# Side-chain requirements of a minibinder against Nostoc KptA

The target was KptA, a putative RNA 2'-phosphotransferase from Nostoc, and the sequence used may represent one domain of it.

Target sequence: MSDSRLVKISKYLSKYLRHTPDAIGIKLAPSGWVAVDELLTACAKNKFPISRQKLEAVVESNEKQRFSFDSTGTLIRANQGHSIKVDLQVSAQ

The site was strongly basic. Its helical part displayed V7, K8, K11, Y12, K15, R18 and H19, while neighbouring loops contributed K64, R66 and the stretch from Q80 to S83. The binder, a 66-residue miniprotein, faced it with helices 2 and 3 and a C-terminal loop.

Starting binder sequence: SKYKRKILRLVRKIKKSKDPRKAFYKYWKEDFNILDEMIDAGLSAKQIERILDPWDDLEDDLFPNQ

All structures and binding effects described here came from calculation rather than experiment. Each mutant was compared with the baseline, the best design up to that point. Changed residues always belong to the binder, and the residues they contact to the target.

## 1. F32->Y and L35->F

In helix 2 of the binder, F32 packed against the target's K8, K11 and Y12, and L35 against V7, K8 and K11. Predicted affinity after F32->Y and L35->F was greatly reduced. No reliable binding pose emerged. Both changes added bulk against one target helix, so crowding was a plausible cause.

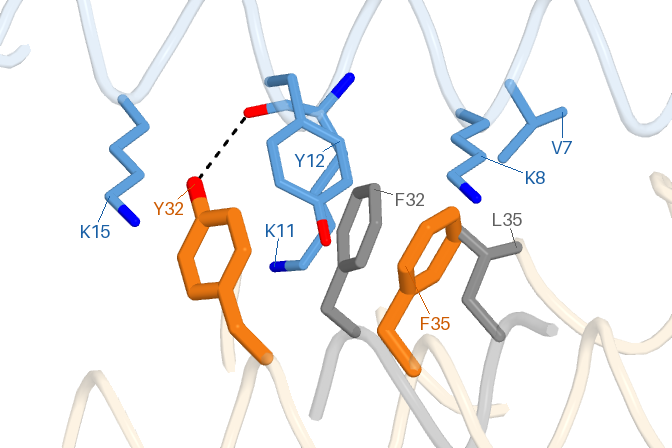
F32->Y and L35->F near V7, K8, K11, Y12 and K15, with old side chains gray, new ones orange and target residues blue. Only one of the repeated predictions is pictured each time, with dashes for its possible hydrogen bonds; a bond that most other predictions lack is treated as absent in the text.

## 2. W28->D and E49->I

W28 in helix 2 lay against the target's K11 and K15, while E49 in helix 3 touched V7 and sat near the like-charged E63. In the calculations, W28->D with E49->I appeared to compromise binding severely. The complex could not be modelled with confidence. Although aspartate complements lysine in charge, it probably could not replace tryptophan's broad packing surface.

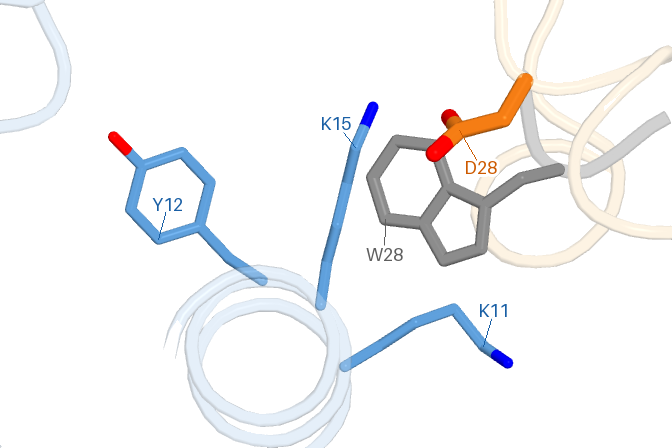
W28->D near target K11, Y12 and K15, with the mutant laid onto the earlier pose.

## 3. Y25->K and E59->D

Y25 in helix 2 packed on the target's H19 and hydrogen-bonded to S83; E59 in helix 3 formed a salt bridge with R18 and a hydrogen bond with H19. The predicted outcome of Y25->K and E59->D was a gain in binding, and this mutant became the baseline.

K25 retained the bond to S83, and D59 kept both polar contacts while also packing on R18. The binder's D60 took over the salt bridge to R66 from D56, although W28 and F32 lost some lysine packing. The shorter acid may have seated helix 3 more snugly, but its effect was not separated from that of K25.

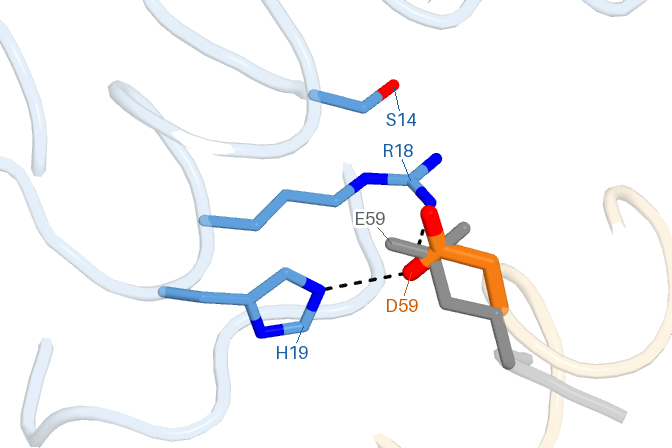
E59->D beside target S14, R18 and H19.

## 4. W28->L and D60->E

W28 now rested on the target's K15 and H19, and D60 in helix 3 bridged R18 and R66. After W28->L and D60->E, computed affinity fell sharply. No dependable pose was found. Both changes preserved chemical character, which suggested that shape mattered: leucine covers less surface, and glutamate carries its charge further out.

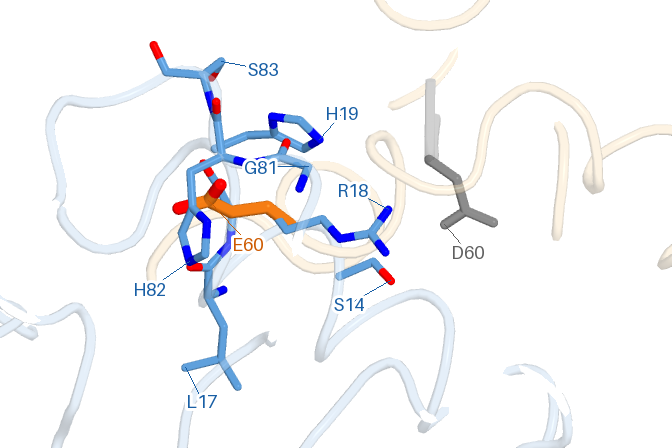
D60->E near target R18, H19 and G81 to S83, with the mutant laid onto the earlier pose.

## 5. D60->W and F63->H

D60 paired with the two target arginines, while F63 in the binder's loop packed on H19, G81, H82 and S83. As modelled, D60->W with F63->H appeared to weaken binding greatly. The binder adopted a different pose, in which W60 made a backbone hydrogen bond to K15 and H63 had no stable partner. Two anchors of the original arrangement had probably been removed together.

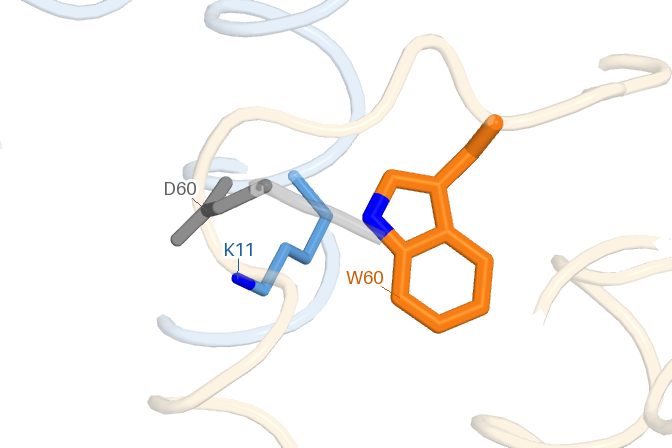
D60->W near target K11, with the old binder laid onto the new pose.

## 6. L43->S and D59->Y

L43, in the loop between helices 2 and 3, only grazed the target's S4, whereas D59 engaged R18 and H19. The computed outcome of L43->S and D59->Y was a large loss of binding. No convincing complex resulted. Tyrosine could not maintain the salt bridge, and serine may have loosened the binder's own packing.

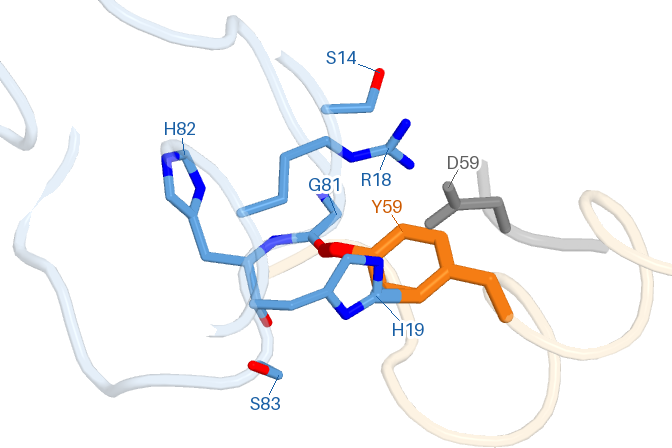
D59->Y among target S14, R18, H19 and G81 to S83.

## 7. A45->D and W55->F

In helix 3, A45 packed against the target's S2 and D3, and W55 brushed K11. Predicted affinity after A45->D and W55->F was much lower. The binder's placement became uncertain. An acid next to D3 could have been repelled, while the smaller ring at position 55 might have supported the fold less well.

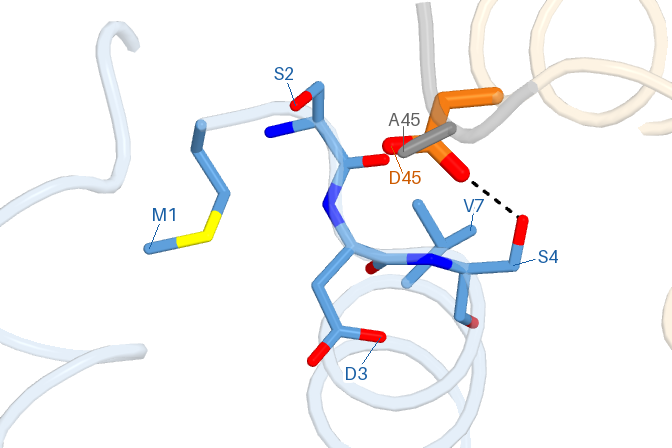
A45->D near target M1 to S4 and V7.

## 8. K25->T and D59->I

K25 hydrogen-bonded to the target's S83, and D59 bound R18 and H19. According to the model, K25->T with D59->I appeared to impair binding heavily. Again there was no trustworthy pose. Threonine was perhaps too short to reach S83, and isoleucine offered neither charge nor hydrogen bonding; both are also beta-branched, a shape that helices tend to disfavor.

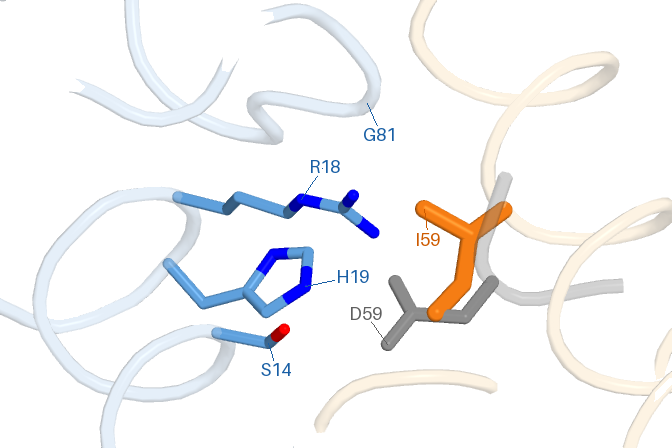
D59->I near target S14, R18, H19 and G81.

## 9. W28->M and D31->Y

In helix 2, W28 packed on the target's K15 and H19, and D31 formed a salt bridge with K11. The outcome of W28->M and D31->Y was a predicted gain in binding, and both changes entered the baseline.

M28 preserved both packing contacts, whereas Y31 hardly touched K11. Elsewhere in the binder, K25 packed on S83, F32 reached K15 and D36 hydrogen-bonded to Y12, though D60 stopped packing on R66. Flexible methionine may have let the helix settle against the target. The salt bridge from position 31 was evidently dispensable in this combination.

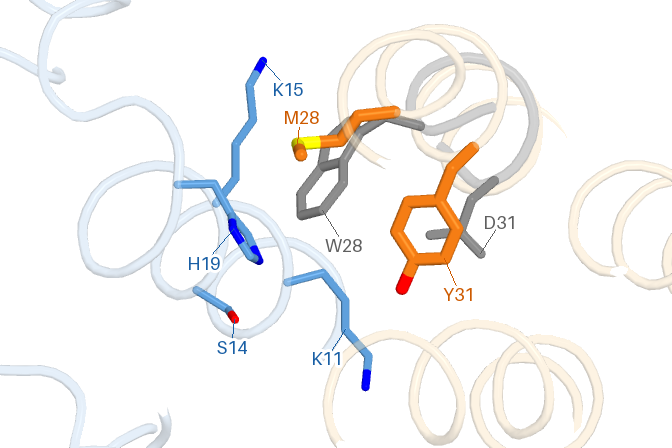
W28->M and D31->Y near target K11, S14, K15 and H19.

## 10. Y31->Q and D56->N

Y31 lay at the margin of the target's K11, with which D56 in helix 3 formed a salt bridge. Modelled affinity after Y31->Q and D56->N was reduced. Q31 remained marginal, N56 made only a neutral hydrogen bond to K11, and the binder's D36 lost its bond to Y12. Removing the charge that countered K11 was a likely contributor.

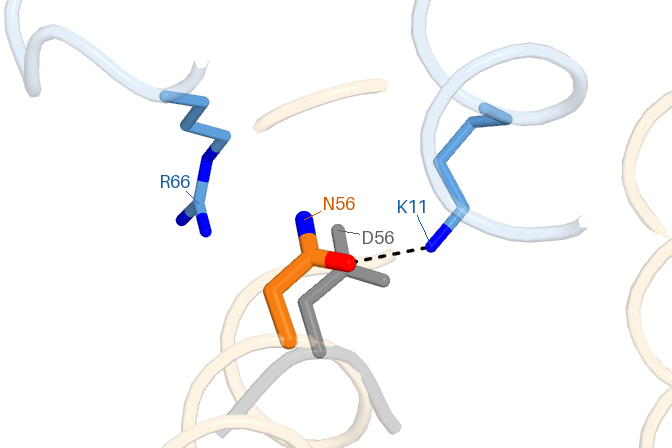
D56->N near target K11 and R66.

## 11. E49->N and D59->T

E49 packed on the target's V7, and D59 made its polar contacts with R18 and H19. In the prediction, E49->N with D59->T appeared to compromise binding. N49 kept V7 and added a hydrogen bond to K11, but T59 merely skimmed R18, H19 and G81. The binder's F63 gained packing on G81 and lost a backbone hydrogen bond to R18. The new contacts apparently did not repay the missing salt bridge.

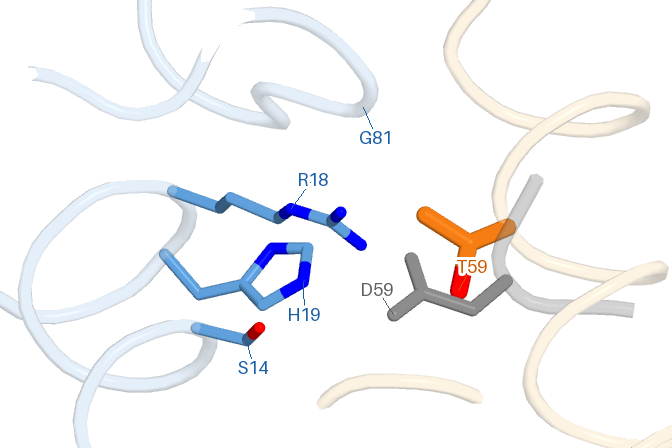
D59->T near target S14, R18, H19 and G81.

## 12. L52->F and P64->A

L52 in helix 3 packed on the target's K11, and P64 in the loop lightly touched G81. The computed result of L52->F and P64->A was a loss of binding. F52 still packed on K11, joined by Y31, but A64 had no lasting contact. The binder also lost the hydrogen bonds from D36 to Y12 and F63 to R18, and the packing of N65 on Q80. Proline's rigidity may have helped to position the loop.

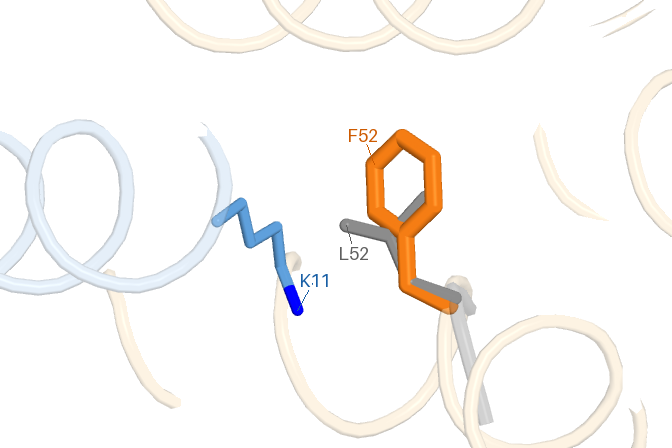
L52->F beside target K11.

## 13. E49->Q and D60->N

E49 touched the target's V7, and D60 bridged R18 and R66. Expected affinity after E49->Q and D60->N was lower. Q49 instead hydrogen-bonded to K11 and N60 to Q80, while the binder's D36 released Y12. Since the amides closely matched the acids in size, the result pointed to the value of negative charge against this basic surface.

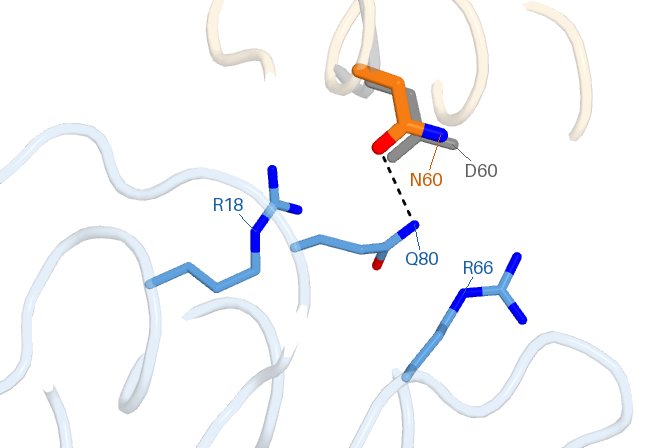
D60->N near target R18, R66 and Q80.

## 14. F32->D and A45->E

F32 packed on the target's K11, Y12 and K15, and A45 on D3. By calculation, F32->D with A45->E appeared to damage binding severely. D32 touched Y12 and formed a salt bridge with K15, while E45 moved to V7. The binder's L35 and I48 gained packing, and E49 paired with K11. These additions did not explain the decline; losing the aromatic ring or bringing an acid near D3 may have outweighed them.

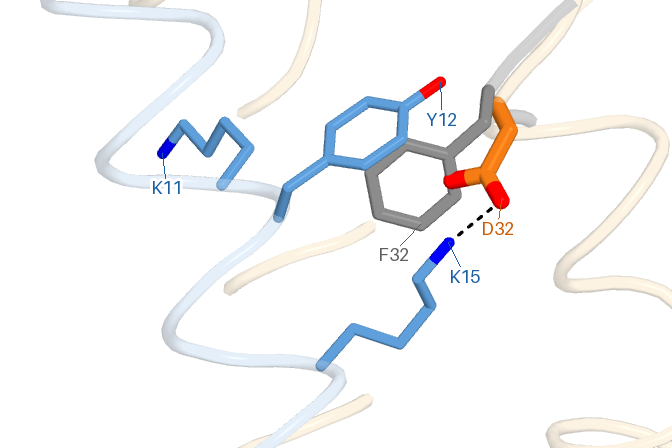
F32->D among target K11, Y12 and K15.

## 15. F32->Y and L62->F

F32 lay against the target's K11, Y12 and K15, whereas L62 in the loop had no persistent target contact. The modelled outcome of F32->Y and L62->F was a gain in binding, and the pair was carried into the baseline.

Y32 kept the packing and added hydrogen bonds to the backbone of K11 and K15, while F62 remained unengaged. The binder's L35, D56 and D59 gained packing on Y12, K11 and R18, respectively, although F63 and N65 lost some contacts. The hydroxyl offered the most direct explanation, but an indirect effect of F62 could not be excluded. This also cast suspicion on L35->F in mutant 1, albeit in a different background.

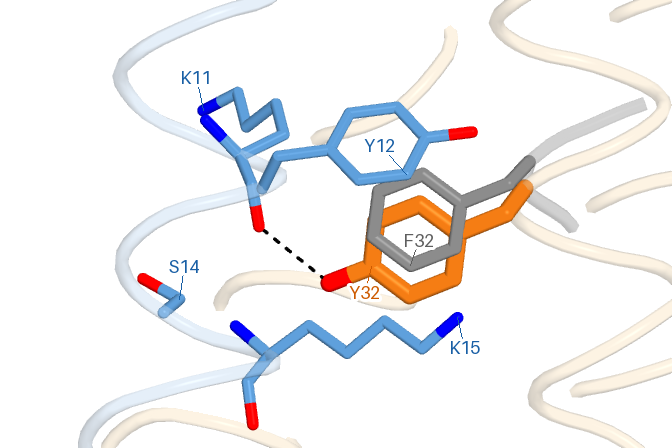
F32->Y near target K11, Y12, S14 and K15.

## 16. D57->L and Q66->I

D57 in helix 3 formed a salt bridge with the target's K64, and the terminal Q66 had no regular partner. Predicted affinity after D57->L and Q66->I was essentially unchanged, and the baseline was retained. L57 only grazed K64, and I66 stayed free. The lost salt bridge probably contributed little, as is common for exposed ion pairs.

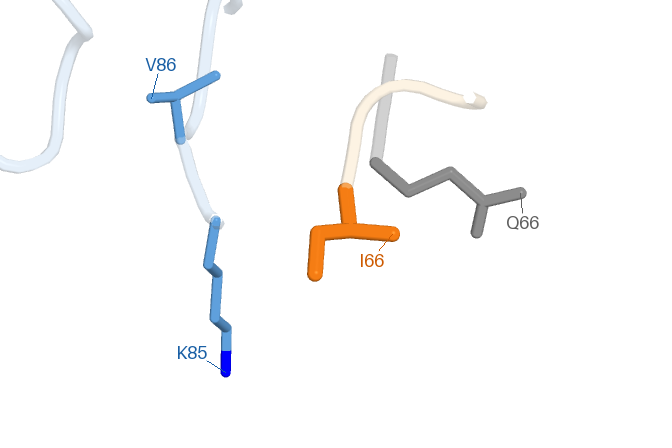
Q66->I near target K85 and V86.

## 17. Y32->W and F63->S

Y32 packed and hydrogen-bonded along the target's helix, and F63 packed on H19, H82 and S83. In the model, Y32->W with F63->S appeared to reduce binding drastically. The pose shifted: W32 packed on K8, K11 and Y12 without the backbone bonds, and S63 scarcely reached R18, H19 and Q80. The binder's L35 and D36 both lost Y12. New contacts, including a salt bridge from D53 to K64, seemingly could not replace two well-fitted rings.

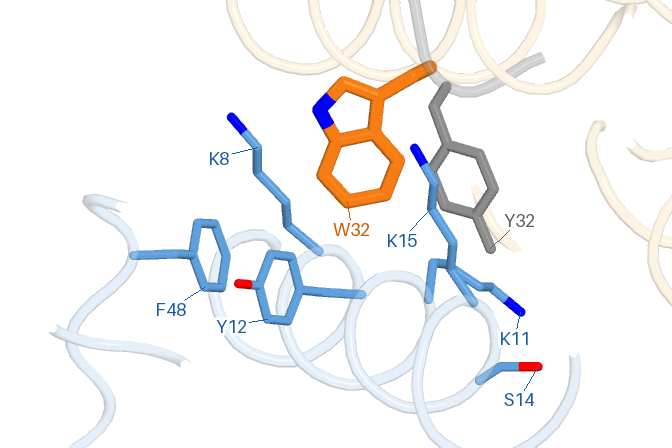
Y32->W near target K8, K11, Y12, S14, K15 and F48.

## 18. F24->A and F63->R

F24 in helix 2 and F63 in the loop both packed on the target's H19, with F63 also covering H82 and S83. The predicted outcome of F24->A and F63->R was a large loss of binding. In a shifted pose, A24 made no stable contact and R63 turned to pack on and hydrogen-bond with Q80. The binder's D57 and D60 gained contacts with R66, and D59 moved its packing from R18 to H19. Stripping both rings from H19 was the likely cause.

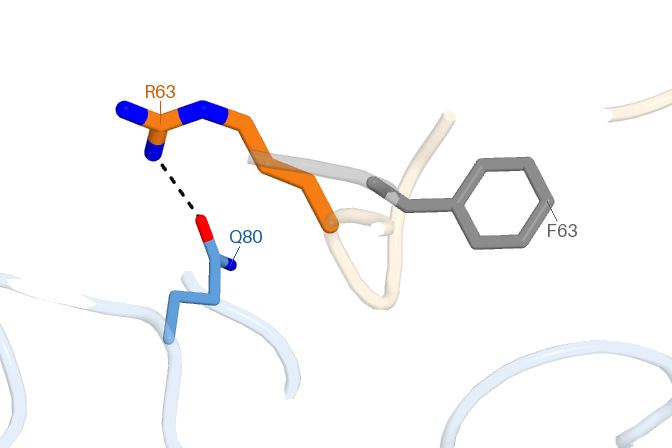
F63->R near target Q80, with the old binder laid onto the new pose.

## 19. Y32->F and D59->E

Y32 hydrogen-bonded to the target's backbone at K11 and K15, and D59 engaged R18 and H19. Computed affinity after the reversions Y32->F and D59->E was reduced. F32 kept its packing but not the hydrogen bonds, while E59 preserved the polar contacts. The binder's L35 and D56 lost packing, though F63 and N65 regained contacts. The result supported the hydroxyl, the shorter acid or both, without distinguishing them.

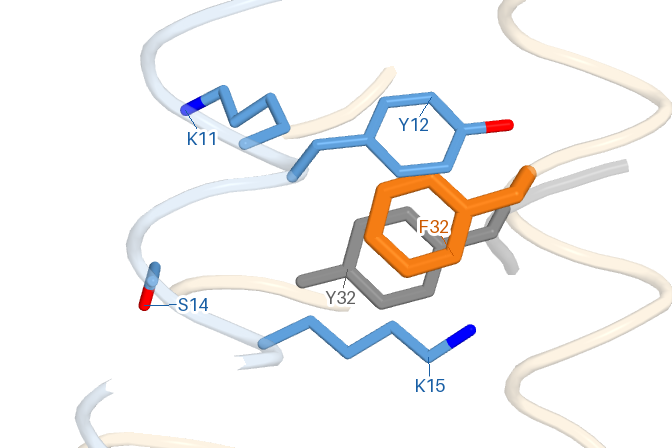
Y32->F near target K11, Y12, S14 and K15.

## The final design and the requirements of the site

The best design was mutant 15, which carried Y25->K, W28->M, D31->Y, F32->Y, E59->D and L62->F. It was predicted to bind far better than the starting design, through a confidently modelled interface.

Final binder sequence: SKYKRKILRLVRKIKKSKDPRKAFKKYMKEYYNILDEMIDAGLSAKQIERILDPWDDLDDDFFPNQ

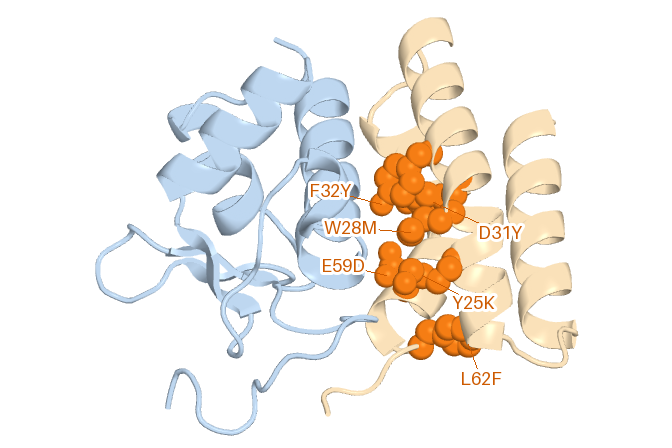
The final complex, with the target pale blue, the binder pale orange and side chains that differ from the start as orange spheres.

Because changes came in pairs, the preferences of individual positions remained inferences. On helix 2, the predictions favored tyrosine at position 32, packing on the target's K11, Y12 and K15 and bonding to its backbone, with leucine at 35 and aspartate at 36 beside Y12. Around the target's H19, they favored phenylalanines at binder positions 24 and 63 and methionine at 28, with lysine at 25 reaching S83.

On helix 3, they favored aspartates at 56, 59 and 60, facing the target's K11, R18 and R66, and a small residue at 45, near D3. They argued against neutralizing these three aspartates, lengthening those at 59 and 60, placing an acid at 45 or enlarging L35. Not every salt bridge seemed necessary, since those from positions 31 and 57 were lost without a net predicted penalty. Despite the site's positive charge, the predictions favored keeping the hydrophobic side chains at 28 and 32 over exchanging them for more acids.